User: The target is a DUF3846 domain-containing protein from Eubacteriales.

Target sequence: MRVLIIEPRKCPHVAEIDGSLKSMQEIVGGHIEAICPFADKVAIVCDEESKLKSDTEWNRLIPECNDVIKGTFFICGVDGAEFTDLSPELAEKYRNYFRYPPIRIDENGSIHVID

Starting nanobody, numbered sequentially: QVQLVESGGGPVEAGGSLRLSCAASGRTDSIRVMAWFRQAPGKEREFLSVLMWDNGWTSIADSVKGRFTMSRDPAKITVYLQMNGLKPEDTAVYYCAAKLRGGGYKGFGAESFDDWGQGTQVTVSS

Folding the sequences together gives this model.
């Protein structure tokens, strides 16, 4: 299954994973949950409990759902009932959307983009 | 665990419309995903639609795309399946299912869902 993996402070990268629950849990570092904040038929798969973990890094802002994801997550396609390959077009779209910008997090947890 | 009660099924003429409802009760704060399935006599349970509870995002099976639409009412903790252009092939028992917090996902197939309703019969006459 072709996915886009997004790690803290790294550029997104395309990877081939098996579709097993175990493989997905290993990538995100915990119990998985899916969120679907975009109109595209894609899912963000992330650690259900990452915000309860003090040692997990902040990763990316998701303005579409007013959320910030902690830890590694990935994006896959959704077709009907299935998590599927992320199409090359959507992989490029979300690679650009999640391309690593310089960011600063202040003492209050506020996120600032540095140009 | 949640309890799911489907309603709104019944007889309908071909080309007609029905709206199914599924009301949830119990541990409803744990609901992450809800879905509609159906099962015709002698066939396997068929996926129709899935809805992410937090924002109402949906995915729908190609077989019913353009005819069926899933939606929710968060205040009533209820999901709906609007069925238009009904055909005799749509005759089945329609089931509501819920995925609760915890466990894992392999997609939105029947094996991913924790709780199921009893079903409501839809019968489409020609």
């Amino acid at each position: 299954m072709r996915v886009l993996i997004i790690e803290p402070r790294k550029c997104p990268h395309v990877a081939e994973i098996d579709g097993s629950l175990k493989s997905m849990q290993e990538i995100v570092g915990g119990h998985i949950e899916a969120i679907c904040p975009f109109a595209d038929k894609v899912a963000i798969v992330c650690d259900e409990e990452s915000k309860l973990k003090s040692d997990t890094e902040w990763n990316r802002l998701i303005p579409e759902c007013n959320d910030v994801i902690k830890g590694t997550f990935f994006i896959c396609g959704v077709d009907g009932a299935e998590f599927t390959d992320l199409s090359p077009e959507l992989a490029e779209k979300y690679r650009n959307y999640f391309r690593y910008p310089p960011i600063r997090i202040d003492e209050n947890g506020s996120i600032h983009v540095i140009d | 665990q949640v309890q799911l009660v489907e309603s709104g099924g019944g007889p309908v003429e071909a080309g007609g419309s029905l709206r199914l409802s599924c009301a949830a009760s119990g541990r409803t704060d744990s609901i992450r995903v809800m879905a509609w399935f159906r099962q015709a006599p002698g066939k396997e349970r068929e996926f129709l639609s899935v809805l992410m509870w937090d924002n109402g995002w949906t995915s729908i099976a190609d077989s019913v795309k353009g005819r069926f639409t899933m939606s929710r009412d968060p205040a009533k903790i209820t999901v709906y399946l609007q069925m238009n252009g009904l055909k005799p092939e749509d005759t089945a028992v329609y089931y509501c299912a819920a995925k609760l917090r915890g466990g894992g996902y392999k997609g939105f197939g029947a094996e991913s869902f924790d709780d199921w309703g009893q079903g409501t019969q839809v019968t489409v006459s020609s």

All structures and outcomes here are computed predictions, not measurements.

What happens when the nanobody gets p.Gly104Ala and p.Phe108Tyr in CDR3?

Advisor: Gly104 grazes target Leu21 and Ile32, while Phe108 rests against target Val78, Ala81 and Phe83 and shares a backbone hydrogen bond with Ala81. Predicted affinity decreases sharply, with no reliable binding mode. Tyrosine's hydroxyl may suit that nonpolar patch poorly, though either change could be responsible.

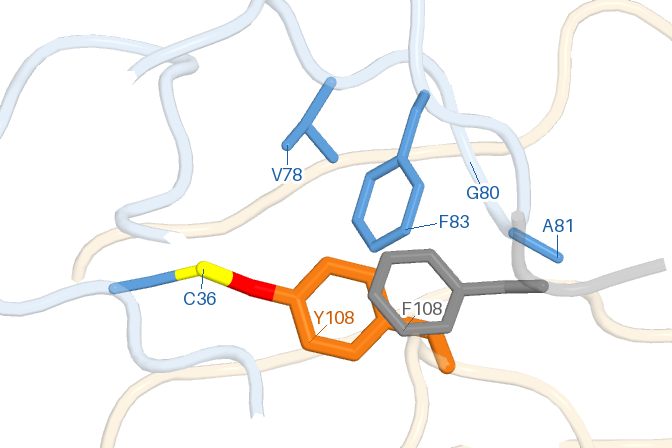
Position 108 with p.Phe108Tyr near target Val78, Ala81 and Phe83, with the old side chain gray, the new orange and target residues blue. Here and below, any dashes link polar atoms that lie close in one sampled model; only those that persist from model to model count as bonds in the text.

User: What about p.Met52Tyr with p.Phe108Pro?

Advisor: Met52, in CDR2, touches target Cys36, and Phe108 covers the nonpolar patch. This mutant shows a large decrease in predicted affinity, and its placement is uncertain. Proline lacks both an aromatic ring and a backbone NH, which could matter, but its effect is not isolated.

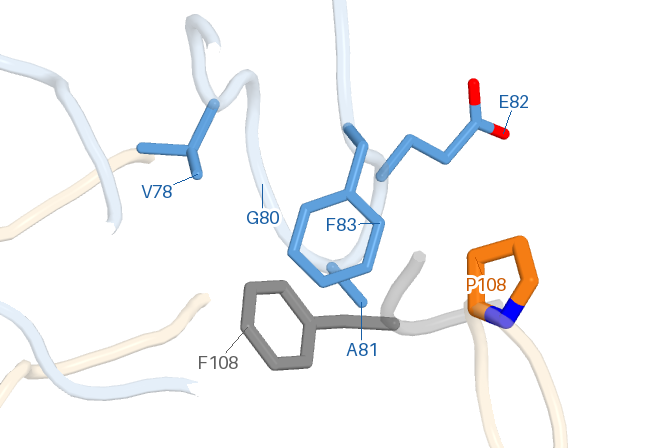
The p.Phe108Pro change beside target Val78, Ala81 and Phe83.

User: And p.Thr58Ser with p.Ser59Asp, in CDR2?

Advisor: Thr58's backbone hydrogen-bonds to target Lys41, and Ser59 bonds to the backbone of target Gly80. Predicted affinity decreases steeply, leaving no trustworthy complex. One possibility is repulsion between the new aspartate and target Asp79.

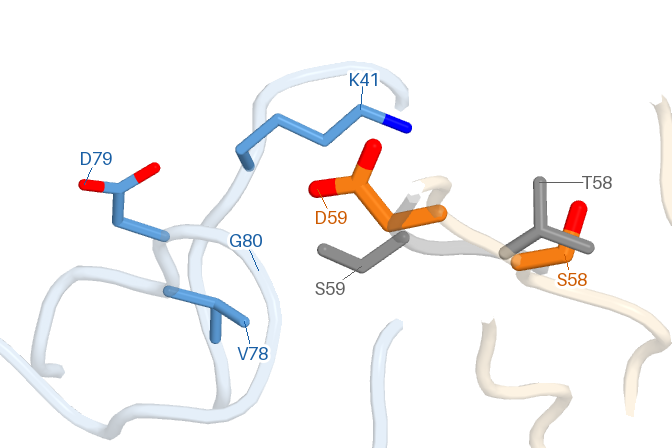
Both p.Ser59Asp and p.Thr58Ser overlaid on the earlier pose, near target Lys41, Asp79 and Gly80.

User: How do p.Val50Leu and p.Gly107Tyr fare?

Advisor: Val50 in CDR2 just reaches target Gly80, and Gly107 in CDR3 skims target Ala81 and Phe83. The pair greatly decreases predicted affinity. No dependable pose emerges, perhaps because both changes add bulk where room is limited.

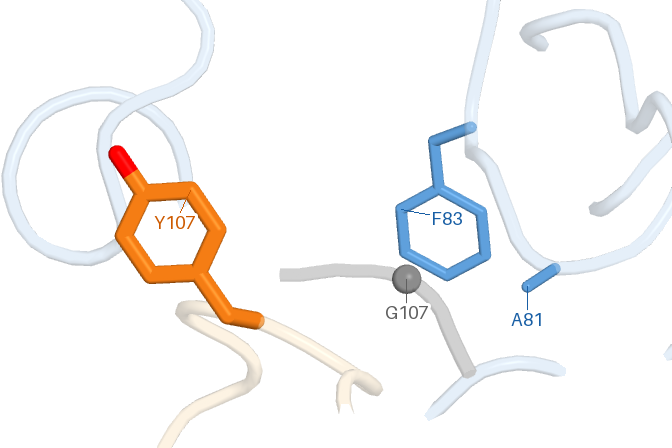
An overlay of p.Gly107Tyr on the earlier pose, beside target Ala81 and Phe83.

User: What do p.Thr58Val and p.Lys106Leu do?

Advisor: Thr58 has its backbone bond to target Lys41, while Lys106 in CDR3 brushes target Gly19, Leu21 and Phe83. Predicted affinity decreases. Val58 keeps the backbone bond and Leu106 settles against Leu21, so the contacts do not explain the loss.

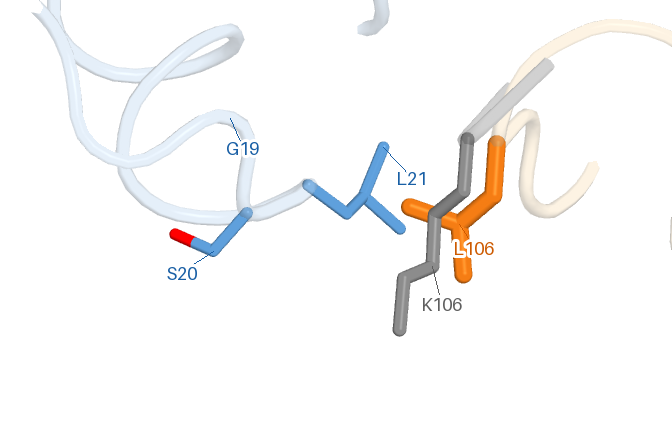
The p.Lys106Leu change near target Gly19, Ser20 and Leu21.

User: What about p.Arg32Tyr with p.Gly107Gln?

Advisor: Arg32, in CDR1, forms a salt bridge with target Glu33, and Gly107 lies lightly against target Ala81 and Phe83. There is a large decrease in predicted affinity, with no settled pose. Tyrosine cannot replace the charge pairing, and glutamine may crowd position 107.

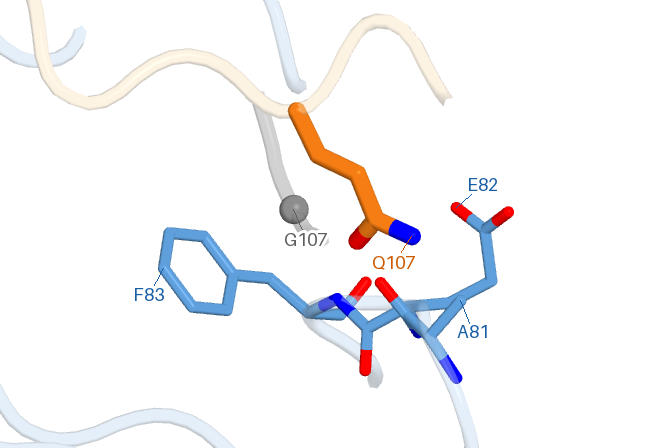
The p.Gly107Gln change placed on the earlier pose, near target Ala81, Glu82 and Phe83.

User: And p.Lys106Tyr alone?

Advisor: Lys106 has only glancing contact with target Gly19, Leu21 and Phe83. Predicted affinity is essentially unchanged, so the starting design remains the current lead. Tyr106 finds no lasting contact, suggesting that neither side chain contributes much in this setting.

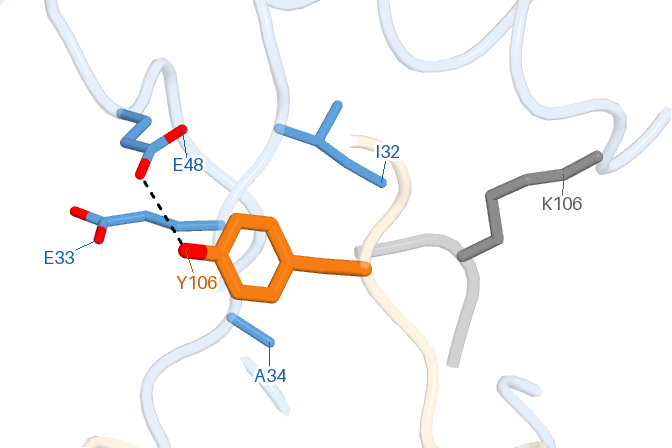
The p.Lys106Tyr change, with the old binder overlaid on the new pose and target Ile32, Glu33, Ala34 and Glu48 drawn.

User: What does p.Trp57Leu do?

Advisor: Trp57, in CDR2, lies against target Cys36, Lys41 and Val78 and hydrogen-bonds to the backbone of target Phe38. Predicted affinity decreases heavily, and the docking becomes unreliable. Leucine is hydrophobic too, but probably misses the indole's broad surface and NH donor.

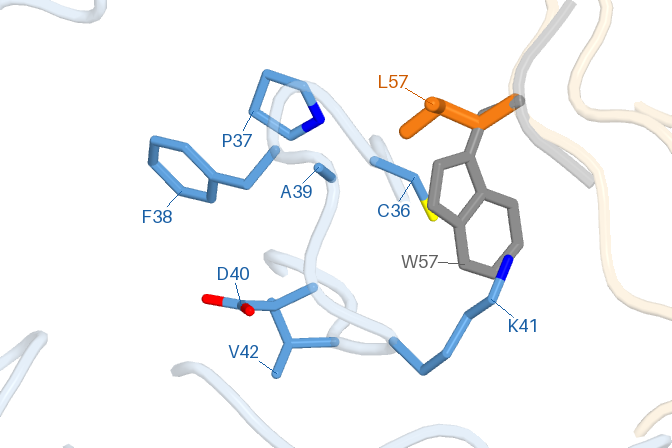
An overlay of p.Trp57Leu on the earlier pose, along target Cys36 through Val42.

User: And p.Trp57Tyr?

Advisor: This replaces the same indole, with its nonpolar contacts and bond to target Phe38. Again predicted affinity decreases sharply, without a credible pose. A ring with a donor is apparently insufficient, so tryptophan's particular shape likely matters.

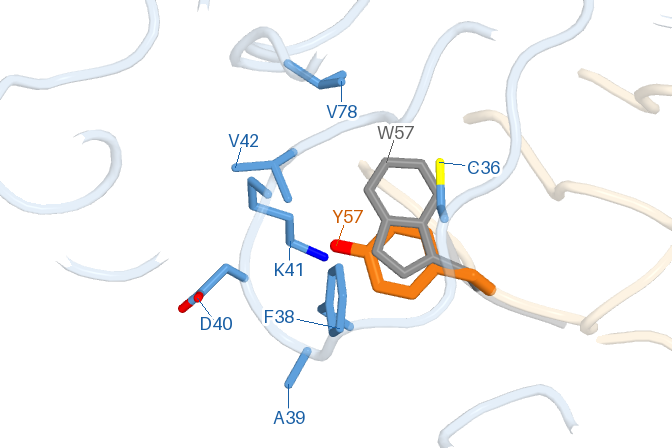
An overlay of p.Trp57Tyr on the earlier pose, near target Cys36, Phe38, Lys41 and Val78.

User: How about p.Arg101Asn with p.Gly104Glu, in CDR3?

Advisor: Arg101 sits at the fringe of target Glu33 and Glu48, and Gly104 grazes target Leu21 and Ile32. The result is a steep decrease in predicted affinity and an unresolved binding mode. Removing a positive charge and adding a negative one near two target glutamates may be unfavorable.

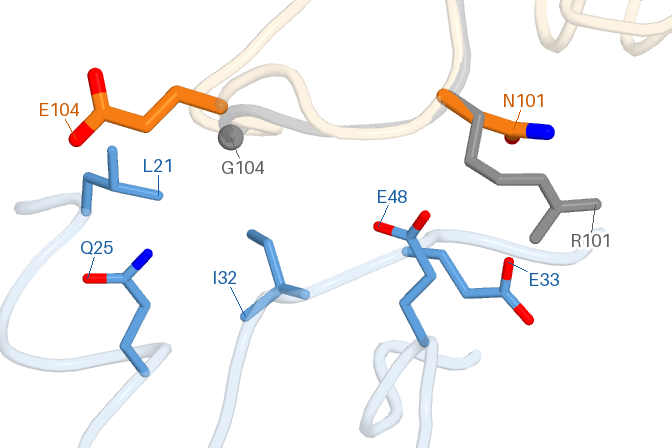
Both p.Gly104Glu and p.Arg101Asn laid onto the earlier pose, near target Leu21, Gln25, Ile32, Glu33 and Glu48.

User: What about p.Met52Tyr by itself?

Advisor: Met52 leans on target Cys36. Predicted affinity decreases greatly, with no convincing pose. A rigid ring may not fit where flexible methionine does. This change alone could account for the earlier loss alongside Pro108.

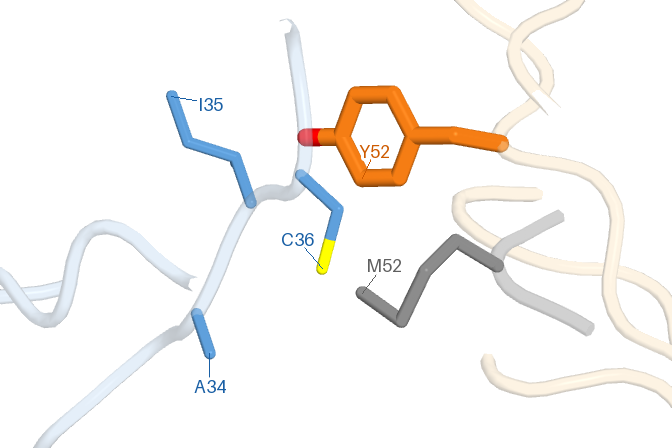
The p.Met52Tyr change beside target Ala34, Ile35 and Cys36.

User: What if p.Gly104Glu is combined with p.Lys106Tyr?

Advisor: Gly104 and Lys106 make only faint contacts around target Leu21. Predicted affinity increases, and this mutant becomes the current lead. Glu104 lies against target Leu21 and His31 and hydrogen-bonds to target Gln25, His31 and the Ile32 backbone. Tyr106 meets target Leu21 and Met24 and bonds to the target's Gly19 backbone.

Both now pair nonpolar contact with hydrogen bonding at a previously underused surface. Since Tyr106 alone was neutral, Glu104 seems necessary for the gain, perhaps by positioning the loop. Its earlier poor showing may reflect Asn101 or the absence of Tyr106.

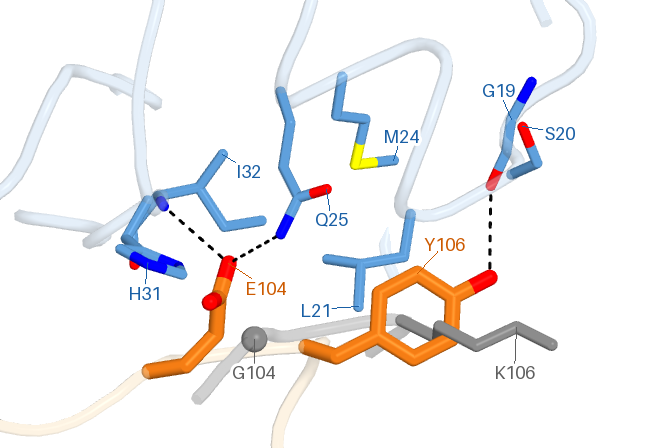
Both p.Lys106Tyr and p.Gly104Glu among target Gly19, Leu21, Met24, Gln25, His31 and Ile32.

User: On that lead, what do p.Asn55His and p.Thr58Arg do?

Advisor: In CDR2, Asn55 hydrogen-bonds to the backbone of target Cys36, and Thr58 to target Lys41. Predicted affinity decreases markedly, and no pose is well supported. Histidine may miss asparagine's bonding geometry, or arginine may repel Lys41.

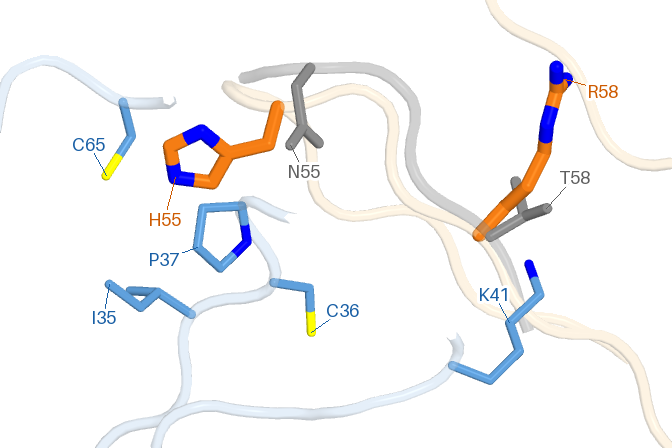
Both p.Asn55His and p.Thr58Arg overlaid on the earlier pose, near target Cys36, Pro37 and Lys41.

User: And p.Arg32Glu with p.Tyr106Trp?

Advisor: Arg32 pairs with target Glu33, while Tyr106 engages target Gly19, Leu21 and Met24. A large decrease in predicted affinity follows, with the binder's position in doubt. Glu32 would face a like charge and tryptophan lacks tyrosine's hydroxyl, so either could contribute.

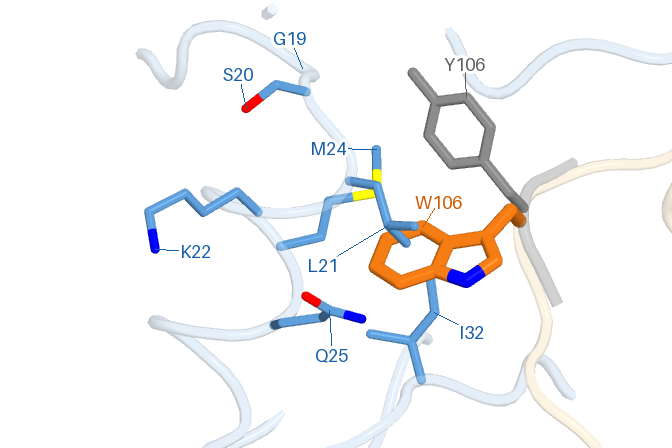
An overlay of p.Tyr106Trp on the earlier pose, near target Gly19, Leu21 and Met24.

User: What about p.Gly103Arg with p.Tyr105Met, in CDR3?

Advisor: Gly103's backbone bonds to target Glu48. Tyr105 shares a backbone hydrogen bond with target Ile32 and rests on target Glu33 and Ala34. Predicted affinity increases, and both changes join the current lead.

Arg103 loses the Glu48 bond, only brushing that residue and Ile32, while Met105 keeps the backbone pairing and the Ala34 contact. Elsewhere, binder Arg32 gains a bond to Ala34's backbone, and Tyr106 reaches target Ser20. The loop may seat better, or the added positive charge may suit this acidic region, but neither change is tested alone.

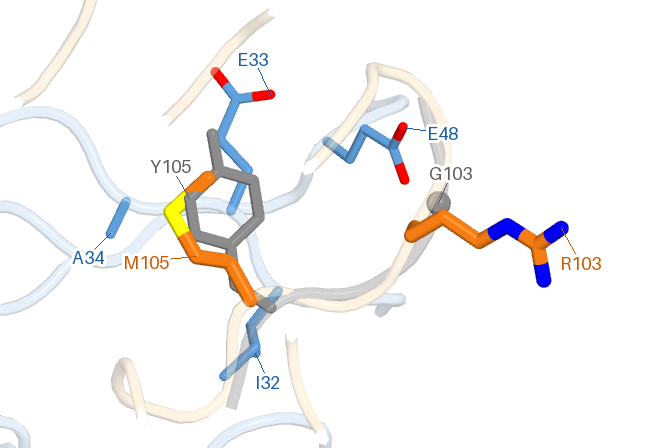
Both p.Tyr105Met and p.Gly103Arg near target Ile32, Glu33, Ala34 and Glu48.

User: What does p.Lys99Gly do?

Advisor: Lys99, in CDR3, has no persistent contact with the target. Predicted affinity increases, making this mutant the current lead. Gly99 makes no steady contact either, and binder Arg32 loses its bond to target Ala34. The contacts do not explain the gain, though glycine might let the loop relax.

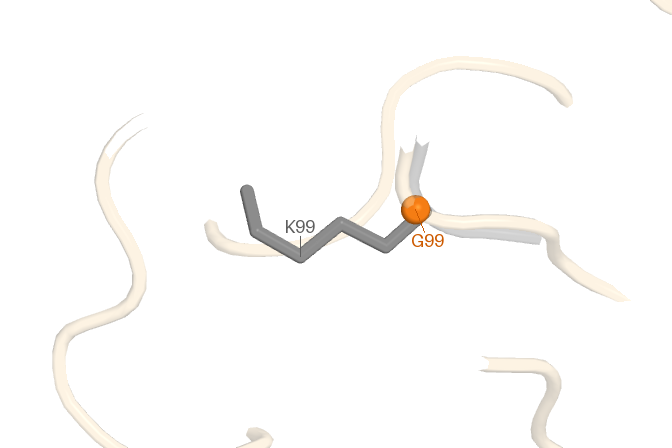
The p.Lys99Gly change, with no target residue close enough to draw.

User: And p.Arg103Tyr with p.Phe108Leu?

Advisor: Arg103 now just skims target Ile32, while Phe108 rests on target Val78 and Ala81, keeping its backbone bond to the latter. Predicted affinity decreases sharply, with no reliable complex. Leucine may cover the patch less well, or losing arginine's charge may hurt.

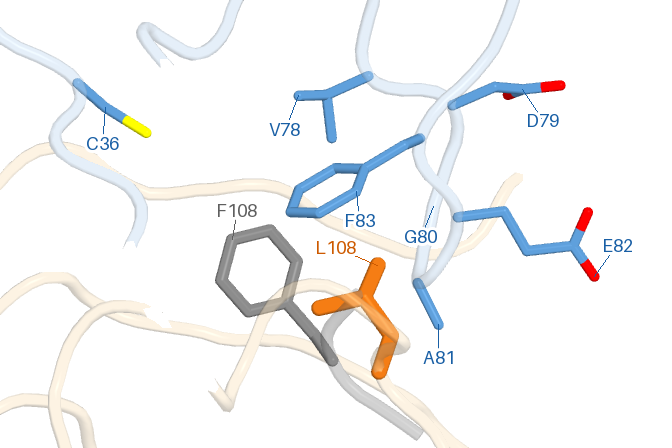
The p.Phe108Leu change laid onto the earlier pose, near target Val78, Ala81 and Phe83.

User: Which design is best overall?

Advisor: The one carrying p.Lys99Gly, p.Gly103Arg, p.Gly104Glu, p.Tyr105Met and p.Lys106Tyr. Its predicted affinity is far above that of the start, and its interface is modelled with confidence.

Its sequence is: QVQLVESGGGPVEAGGSLRLSCAASGRTDSIRVMAWFRQAPGKEREFLSVLMWDNGWTSIADSVKGRFTMSRDPAKITVYLQMNGLKPEDTAVYYCAAGLRGREMYGFGAESFDDWGQGTQVTVSS

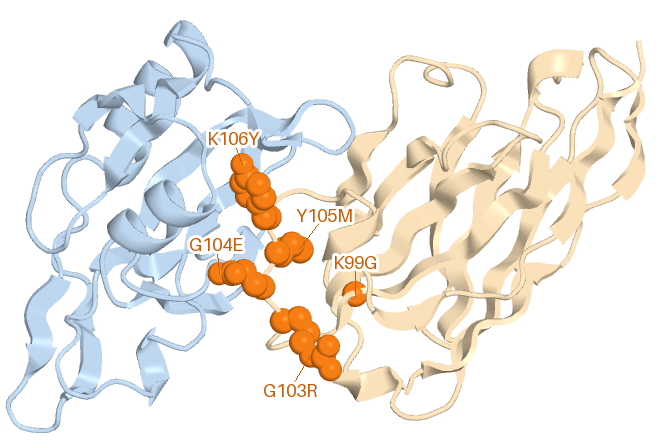
The final complex, with the target pale blue, the binder pale orange and side chains differing from the start as orange spheres.

User: What does this target want from a binder?

Advisor: The predictions favor keeping tryptophan at binder position 57, against target Cys36, Lys41 and Val78 and bonded to the backbone of target Phe38 and Asp40. They also favor flexible Met52 beside Cys36. With evidence only from paired changes, they support Arg32 opposite target Glu33, Phe108 on target Val78 and Ala81, and small polar residues at 55, 58 and 59 for hydrogen bonding.

The predicted gains come from CDR3. Glu104 and Tyr106 together combine hydrogen bonds with nonpolar contact around target Leu21 and Ile32. Met105, introduced with Arg103, preserves the backbone pairing with Ile32, and glycine is preferred to lysine at 99 for unclear reasons.

The predictions argue against leucine or tyrosine at 57 and tyrosine at 52. More tentatively, they discourage bulk at 107, replacing Phe108, and acidic residues at 32 or 59, near the target's own negative charges.